Designing a nanobody against cytochrome b-c1 complex subunit 7

This site on Kluyveromyces lactis cytochrome b-c1 complex subunit 7 poses a mixed chemical problem: nonpolar and charged side chains share its helices, and an acidic loop lies beside them.

Target: MPQTFTSIAKIGDYILRTPALAKVVVPIAHQFINLSGYRKMGLRFDDLIEEENELAQTALRRLPADESYARIYRIINAHQLSLSHHLLPKDKWTKPEDDIPYLTPYLLEAEAFVKEKEELDNLEVAK

Starting nanobody: EVQLVESGGGLVQPGRSLTLSCAASGFTSGLFLMGWYRQAPGKQRELVAAIEGDVTMYADSVKGRFTISRDNAKNSIYLQMNSLRPEDTALYYCAAHRLFPTGPAQYWGQGTQVTVSS

The two are predicted to dock like this:
């Protein structure tokens, strides 16, 4: 199913307004847009962010409980589809408008905090 | 490398309780989605329970009877199984779940047998 122009434009616009995230996400997004198999399993793009990352761990700890449960539900469903070697029917694939970057704001907040702390530590040393 | 070792399986009578343990090694620190699956003869492997941090998820067939928990100090998860029924008889697997850009990846233990019989 083709993605709508509005949905792609909103995601791209959000990423481009956020320079640090854009440097990490844009190259990955180019590959995944052409190979969007994750949507066929009901996943969102942010579900694929590797958890063995300091920023990701911080972001996951701050995620609201209902979003954390929904994330776990999507991941478990994808694993069960993988175990049975099935995909969802096309009408149940993740739609572009439902591919919400729900973890990205928390990643940006975590990155901003680390950068602010580094700047404060450098100022204190210079004194 | 990730290694998962299950223990605690056995033969029990209906209505009794059993606790399964899974010790994990080879993980870096952090939150990981882990869980218990089971496979009865002739059936598909099915999710029993999953845990990540404080968030838990259960199959409908075990809600209210089974409890999953995690001990971060021992890097272990547990499955407390109460009010066991003959239909709970299965090989129980501990699993760790990771996602990669190419799709789901899972790590499995060898399994521990639970048999509920008179």
């Amino acid at each position: 199913m083709p993605q709508t122009f509005t949905s792609i434009a909103k995601i791209g616009d959000y990423i481009l307004r956020t320079p640090a995230l854009a440097k990490v996400v844009v190259p990955i997004a180019h590959q995944f847009i052409n190979l969007s198999g994750y949507r066929k399993m009901g996943l969102r793009f942010d579900d694929l962010i590797e958890e063995e990352n300091e920023l990701a761990q911080t972001a996951l700890r701050r995620l609201p409980a209902d979003e954390s449960y929904a994330r776990i539900y999507r991941i478990i469903n994808a694993h069960q589809l993988s175990l049975s070697h099935h995909l969802l029917p096309k009408d149940k694939w993740t739609k572009p408008e439902d591919d919400i970057p729900y973890l990205t704001p928390y990643l940006l907040e975590a990155e901003a905090f680390v950068k602010e702390k580094e700047e404060l530590d450098n100022l204190e040393v210079a004194k | 490398e990730v290694q998962l070792v299950e223990s605690g399986g056995g033969l029990v009578q209906p209505g009794r309780s059993l606790t399964l343990s899974c010790a994990a090694s080879g993980f870096t620190s952090g939150l990981f989605l882990m869980g218990w699956y089971r496979q009865a003869p002739g059936k598909q492997r099915e999710l029993v329970a999953a845990i990540e941090g404080d968030v838990t998820m259960y199959a409908d067939s075990v809600k209210g009877r089974f409890t999953i928990s995690r001990d971060n100090a021992k890097n272990s998860i547990y499955l407390q199984m109460n009010s066991l029924r003959p239909e709970d008889t299965a090989l129980y697997y501990c699993a760790a779940h990771r996602l990669f850009p190419t799709g789901p990846a899972q790590y499995w233990g060898q399994g521990t047998q639970v048999t509920v019989s008179s």

All structures and outcomes here are model predictions, so experiments might tell another story. Numbering is sequential along each chain. Each step swaps binder residues in the current lead, the best design so far; their contact partners belong to the target.

Problem 1. Binder E52 (CDR2) forms a salt bridge with target R71. In CDR3, L99 rests against target L43, D47 and I75, and A105 makes a backbone hydrogen bond with H79. How is binding affected by E52K, L99I and A105L?

Solution. Negatively, by prediction, so the starting design stays. No reliable pose emerges, though lysine near target R71 might be repelled.

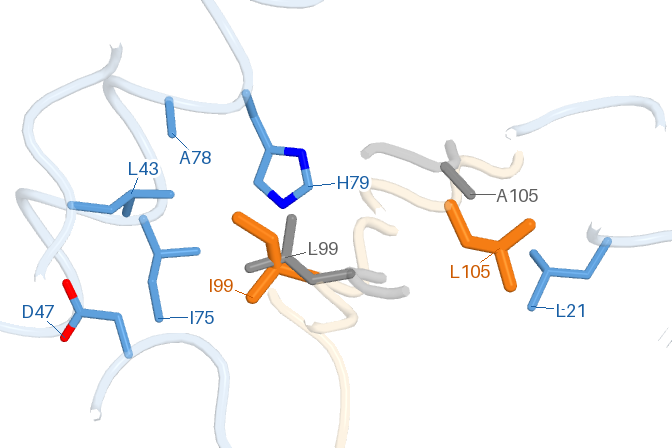
L99I and A105L near target L43, I75 and H79, with the old binder overlaid on the new pose (old side chains gray, new orange, target blue). Dashes in these pictures mark polar contacts in a single prediction; the text follows the consensus of the predictions, so the two can differ.

Problem 2. Binder T28 (CDR1) grazes target E52, M57 (CDR2) covers Y69, I72 and Y73, and H97 and Q106 (CDR3) meet H79. Would you expect T28I, M57T, H97T and Q106D to destabilise the complex?

Solution. Yes, severe destabilisation is predicted, and the swaps are dropped. The pose is uncertain, but two short threonines may cover the helix poorly.

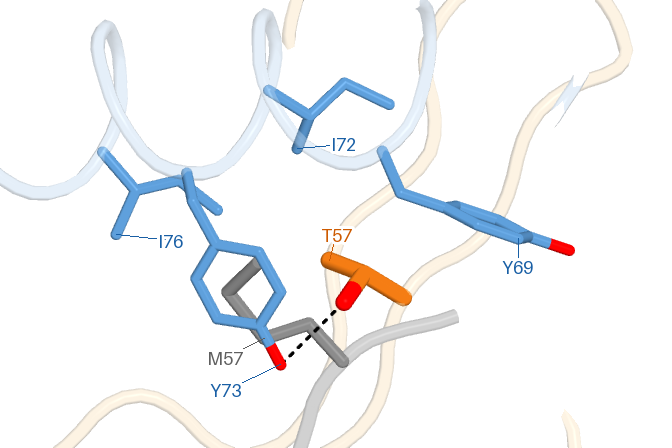
M57T beside target Y69, I72, Y73 and I76.

Problem 3. Binder F32 (CDR1) lies against target E51 and E52, and P101 (CDR3) against target F32. Do F32G and P101R leave affinity intact?

Solution. No, predicted affinity actually increases, making this the current lead. G32 gains a backbone hydrogen bond with target E51, binder R70 pairs with that same glutamate, and R101 only brushes target S36. Removing the ring may let the acidic loop settle closer, though neither swap is tested alone.

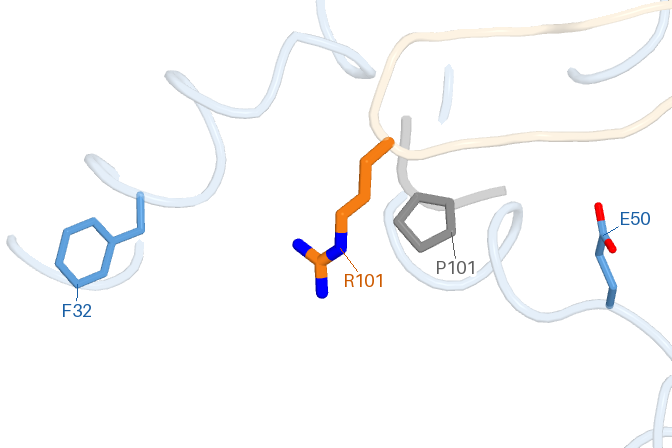
P101R with target F32 and E50.

Problem 4. Binder S29 (CDR1) touches target E52, M57 covers Y69, I72 and Y73, P104 (CDR3) nestles among M41, A78, H79 and S82, and Q106 meets H79 and L83. Predict the effect of S29F, M57I, P104L and Q106D on complex formation.

Solution. It is predicted to be disfavoured, and the current lead stays. F29 reaches further across the target, but L104 loses target M41 and S82, and both new bonds to E51 disappear. These losses may outweigh the gains.

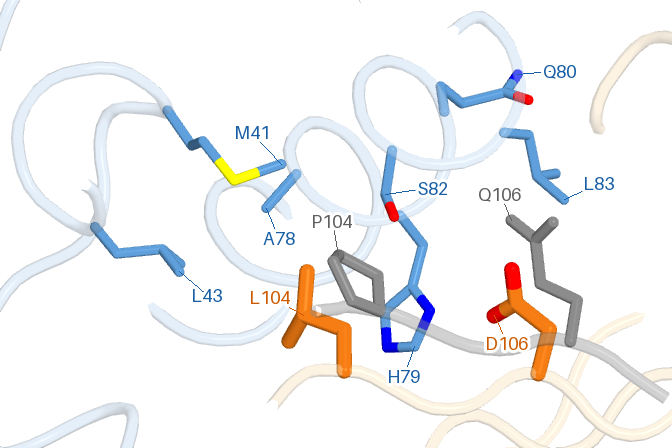
P104L and Q106D among target M41, H79, S82 and L83.

Problem 5. Binder L99 now sits against target L48, I75 and H79, while S29 touches E52, M57 the two tyrosines and I72, and Q106 H79 and L83. What consequence do S29N, M57L, L99R and Q106S have for binding?

Solution. Predicted binding becomes much weaker, so none is kept. No dependable pose shows why, but burying arginine's charge among nonpolar neighbours could be costly.

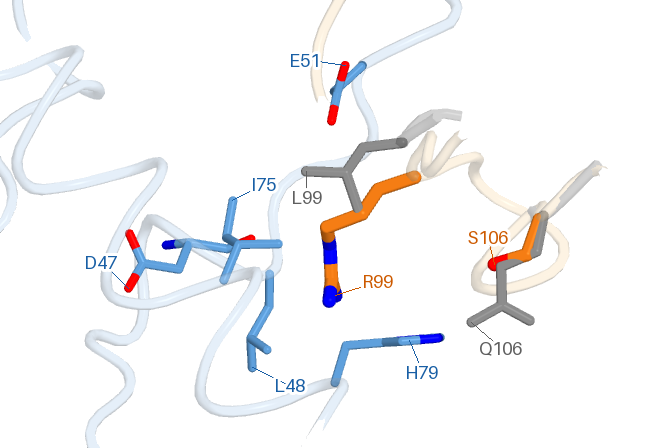
L99R and Q106S near target L48, I75 and H79, with the old binder overlaid on the new pose.

Problem 6. Binder S29 touches target E52, L31 (CDR1) grazes E51, and Q106 meets H79 and L83. Binder E52 pairs with target R71. How is binding affected by S29H, L31K, E52V and Q106D?

Solution. Negatively, in the model, and the current lead stands. K31 gains a salt bridge with target E54, but V52 cannot pair with R71, which may be the more valuable partner.

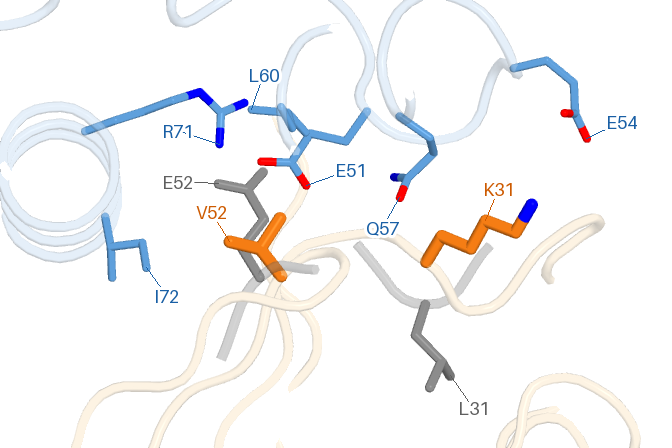
E52V and L31K with target E51, E54, Q57 and R71.

Problem 7. Binder G32 and A105 make backbone hydrogen bonds with target E51 and H79 respectively. Binder E52 pairs with R71, and Q106 meets H79 and L83. Would you expect G32L, E52Q, A105P and Q106E to destabilise the complex?

Solution. No, computed stability stays about the same, and the swaps are not adopted. The pose shifts, leaving L32 and E106 without steady partners and P105 against target H79. Q52 hydrogen-bonds to target E51 and R71, perhaps partly replacing the salt bridge.

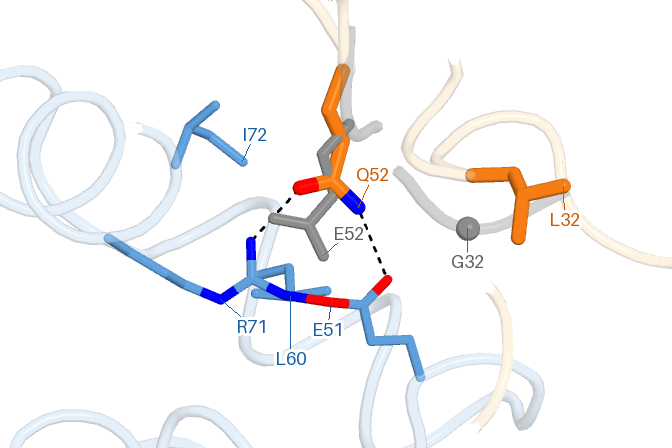
E52Q and G32L near target E51, R71 and I72.

Problem 8. Binder G32 bonds to target E51, binder E52 pairs with R71, and H97 lies against I76 and H79. Do G32F, E52Q and H97N leave affinity intact?

Solution. No, predicted affinity drops, so the current lead remains. In a shifted pose, Q52 bonds as in the previous step, F32 presses on the acidic loop, and N97 loses target I76. The ring or the polar asparagine therefore seems the likelier cause.

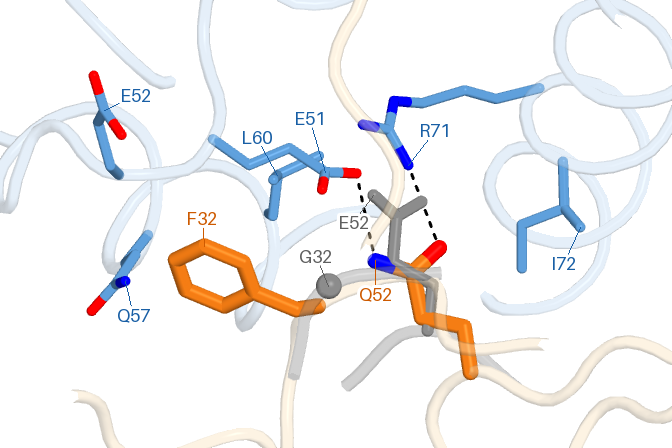
E52Q and G32F near target E51, E52, Q57 and R71.

Problem 9. Binder S29 touches target E52, V55 (CDR2) touches S68 and I72, and Q106 meets H79 and L83. Predict the effect of S29K, V55L and Q106L on complex formation.

Solution. It is predicted to be essentially unaffected, and nothing is carried forward. K29 pairs with target E54, L55 adds Y69, and L106 keeps the same neighbours. Binder M57, however, loses Y69 and I72, so gains and losses may cancel.

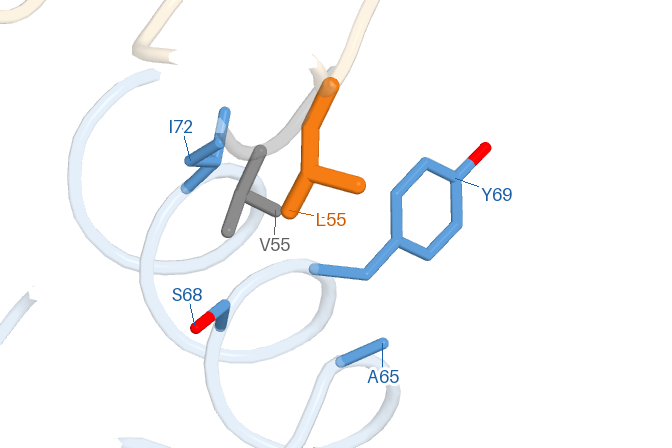
V55L beside target S68, Y69 and I72.

Problem 10. In CDR3, H97 lies against target I76 and H79, while F100 and T102 lack steady partners. What consequence do H97V, F100R and T102G have for binding?

Solution. Predicted binding becomes stronger, and this becomes the current lead. V97 keeps both neighbours, G102 stays free, and R100 forms a salt bridge with target E52. Matching the acidic loop with positive charge is a plausible reason.

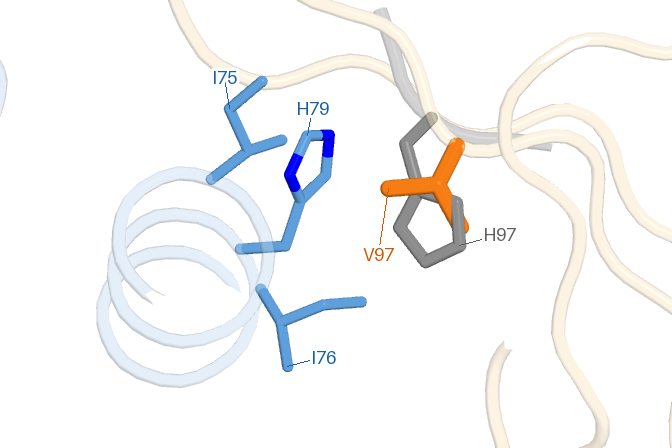
H97V beside target I75, I76 and H79.

Problem 11. Binder E52 pairs with target R71 but now also sits near negatively charged E51. M57 covers target Y69, I72 and Y73, and Q106 touches H79. How is binding affected by E52K, M57L and Q106D?

Solution. Very negatively, by prediction, and the swaps are discarded. K52 pairs with target E51 but faces the positive R71, L57 trades I72 for I76, and D106 hydrogen-bonds to H79. Repulsion and looser packing around target I72 may both contribute.

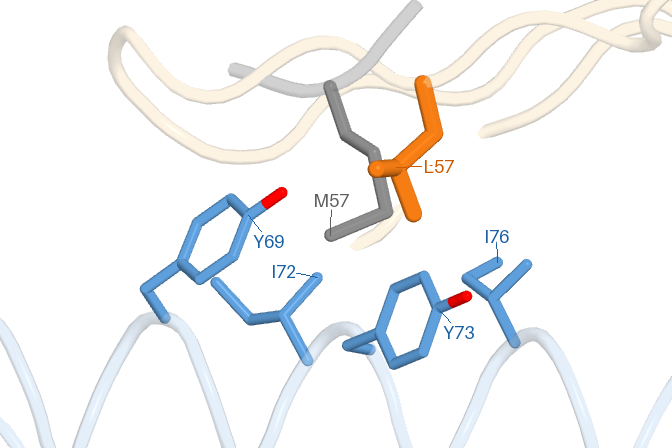
M57L among target Y69, I72, Y73 and I76.

Problem 12. Binder G32 now lacks a steady partner, binder E52 pairs with R71, L99 contacts L43, D47, L48, I75 and H79, and R100 pairs with target E52. Would you expect G32F, E52Q, L99I and R100F to destabilise the complex?

Solution. Yes, the modelled complex is destabilised, so the current lead holds. Q52 and F100 form no salt bridges, I99 loses target L43 and H79, and F32 merely grazes E51. Poorer charge pairing is probably part of the cost.

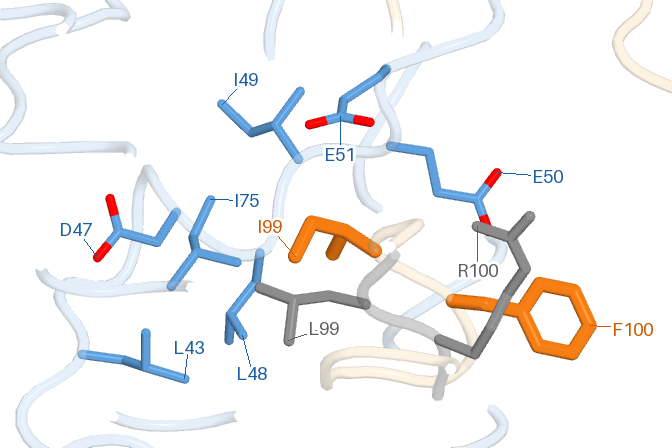
L99I and R100F near target L43, D47, E50 and I75.

Problem 13. Binder T28 grazes target E52, Q106 touches H79, and G53 (CDR2) and G103 (CDR3) make no lasting contact. Do T28H, G53L, G103R and Q106H leave affinity intact?

Solution. No, predicted affinity rises greatly, giving a new current lead. L53 settles against target L60 and R61, H106 spans H79 and L83, and binder S29 gains a hydrogen bond to E54. H28 and R103 make only glancing contact. The added packing likely helps, though no swap is isolated.

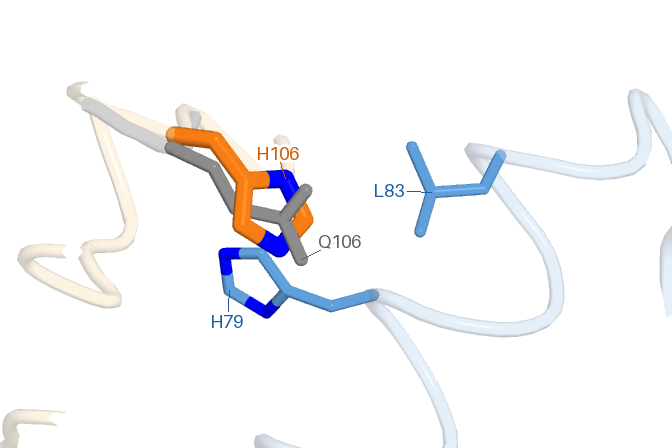
Q106H beside target H79 and L83.

Problem 14. Binder E52 pairs with target R71, L53 covers L60 and R61, R101 touches L35, and A105 bonds to H79. Predict the effect of E52W, L53I, R101L and A105S on complex formation.

Solution. It is predicted to be disfavoured, and the current lead is kept. S105 retains the backbone bond, and L101 moves to target P2 and Q3. More likely to matter, W52 forfeits the salt bridge and the β-branched I53 scarcely reaches R61.

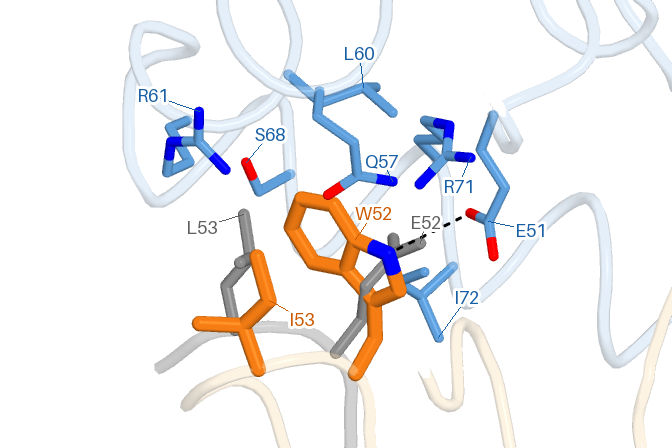
E52W and L53I near target E51, L60, R61 and R71.

Problem 15. Binder L53 covers target L60 and R61, M57 covers Y69, I72 and Y73, and R100 pairs with target E52. What consequence do L53N, M57I and R100N have for binding?

Solution. Predicted binding becomes far weaker, and the swaps are dropped. I57 keeps the same neighbours, but N53 loses its hold and N100 only brushes target E50. Losing nonpolar packing and a salt bridge together probably explains the fall.

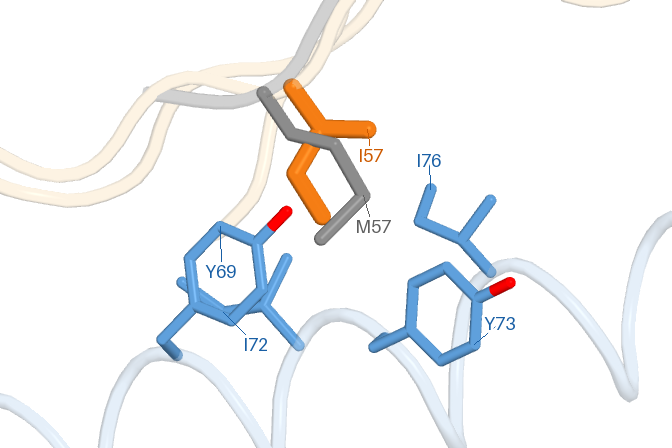
M57I beside target Y69, I72, Y73 and I76.

The best design comes from step 13 and is predicted to bind far better than the start. It carries T28H, F32G, G53L, H97V, F100R, P101R, T102G, G103R and Q106H.

Final nanobody: EVQLVESGGGLVQPGRSLTLSCAASGFHSGLGLMGWYRQAPGKQRELVAAIELDVTMYADSVKGRFTISRDNAKNSIYLQMNSLRPEDTALYYCAAVRLRRGRPAHYWGQGTQVTVSS

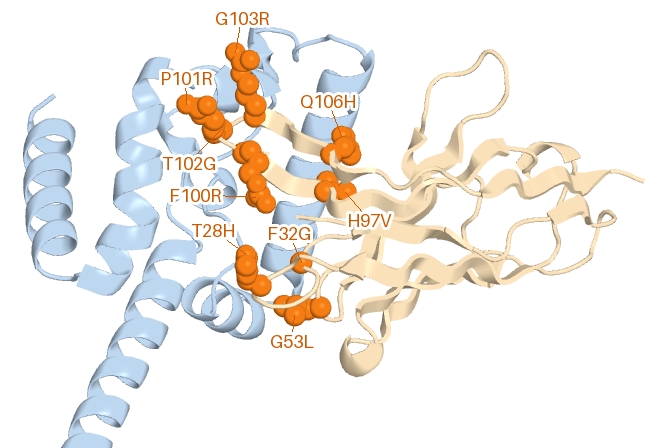
The final complex, with the target pale blue, the binder pale orange and side chains that differ from the start as orange spheres.

Because swaps always come in groups, each positional preference is an inference. Against the target's helices and nearby nonpolar loop residues, the predictions favour nonpolar binder side chains: L33, L53, V55, M57, V97, L99 and P104, with H106 alongside. They also favour matched charges, with binder E52 facing target R71, and binder R98 and R100 facing the acidic loop at target E51 and E52.

The predictions argue against phenylalanine at binder position 32, lysine or nonpolar residues at 52, small polar residues at 53 or 97, aspartate at 106, and removing R100. Even conservative replacements of L53, M57 or L99 appear only in designs predicted to bind less well, suggesting that shape matters there as well as hydrophobicity.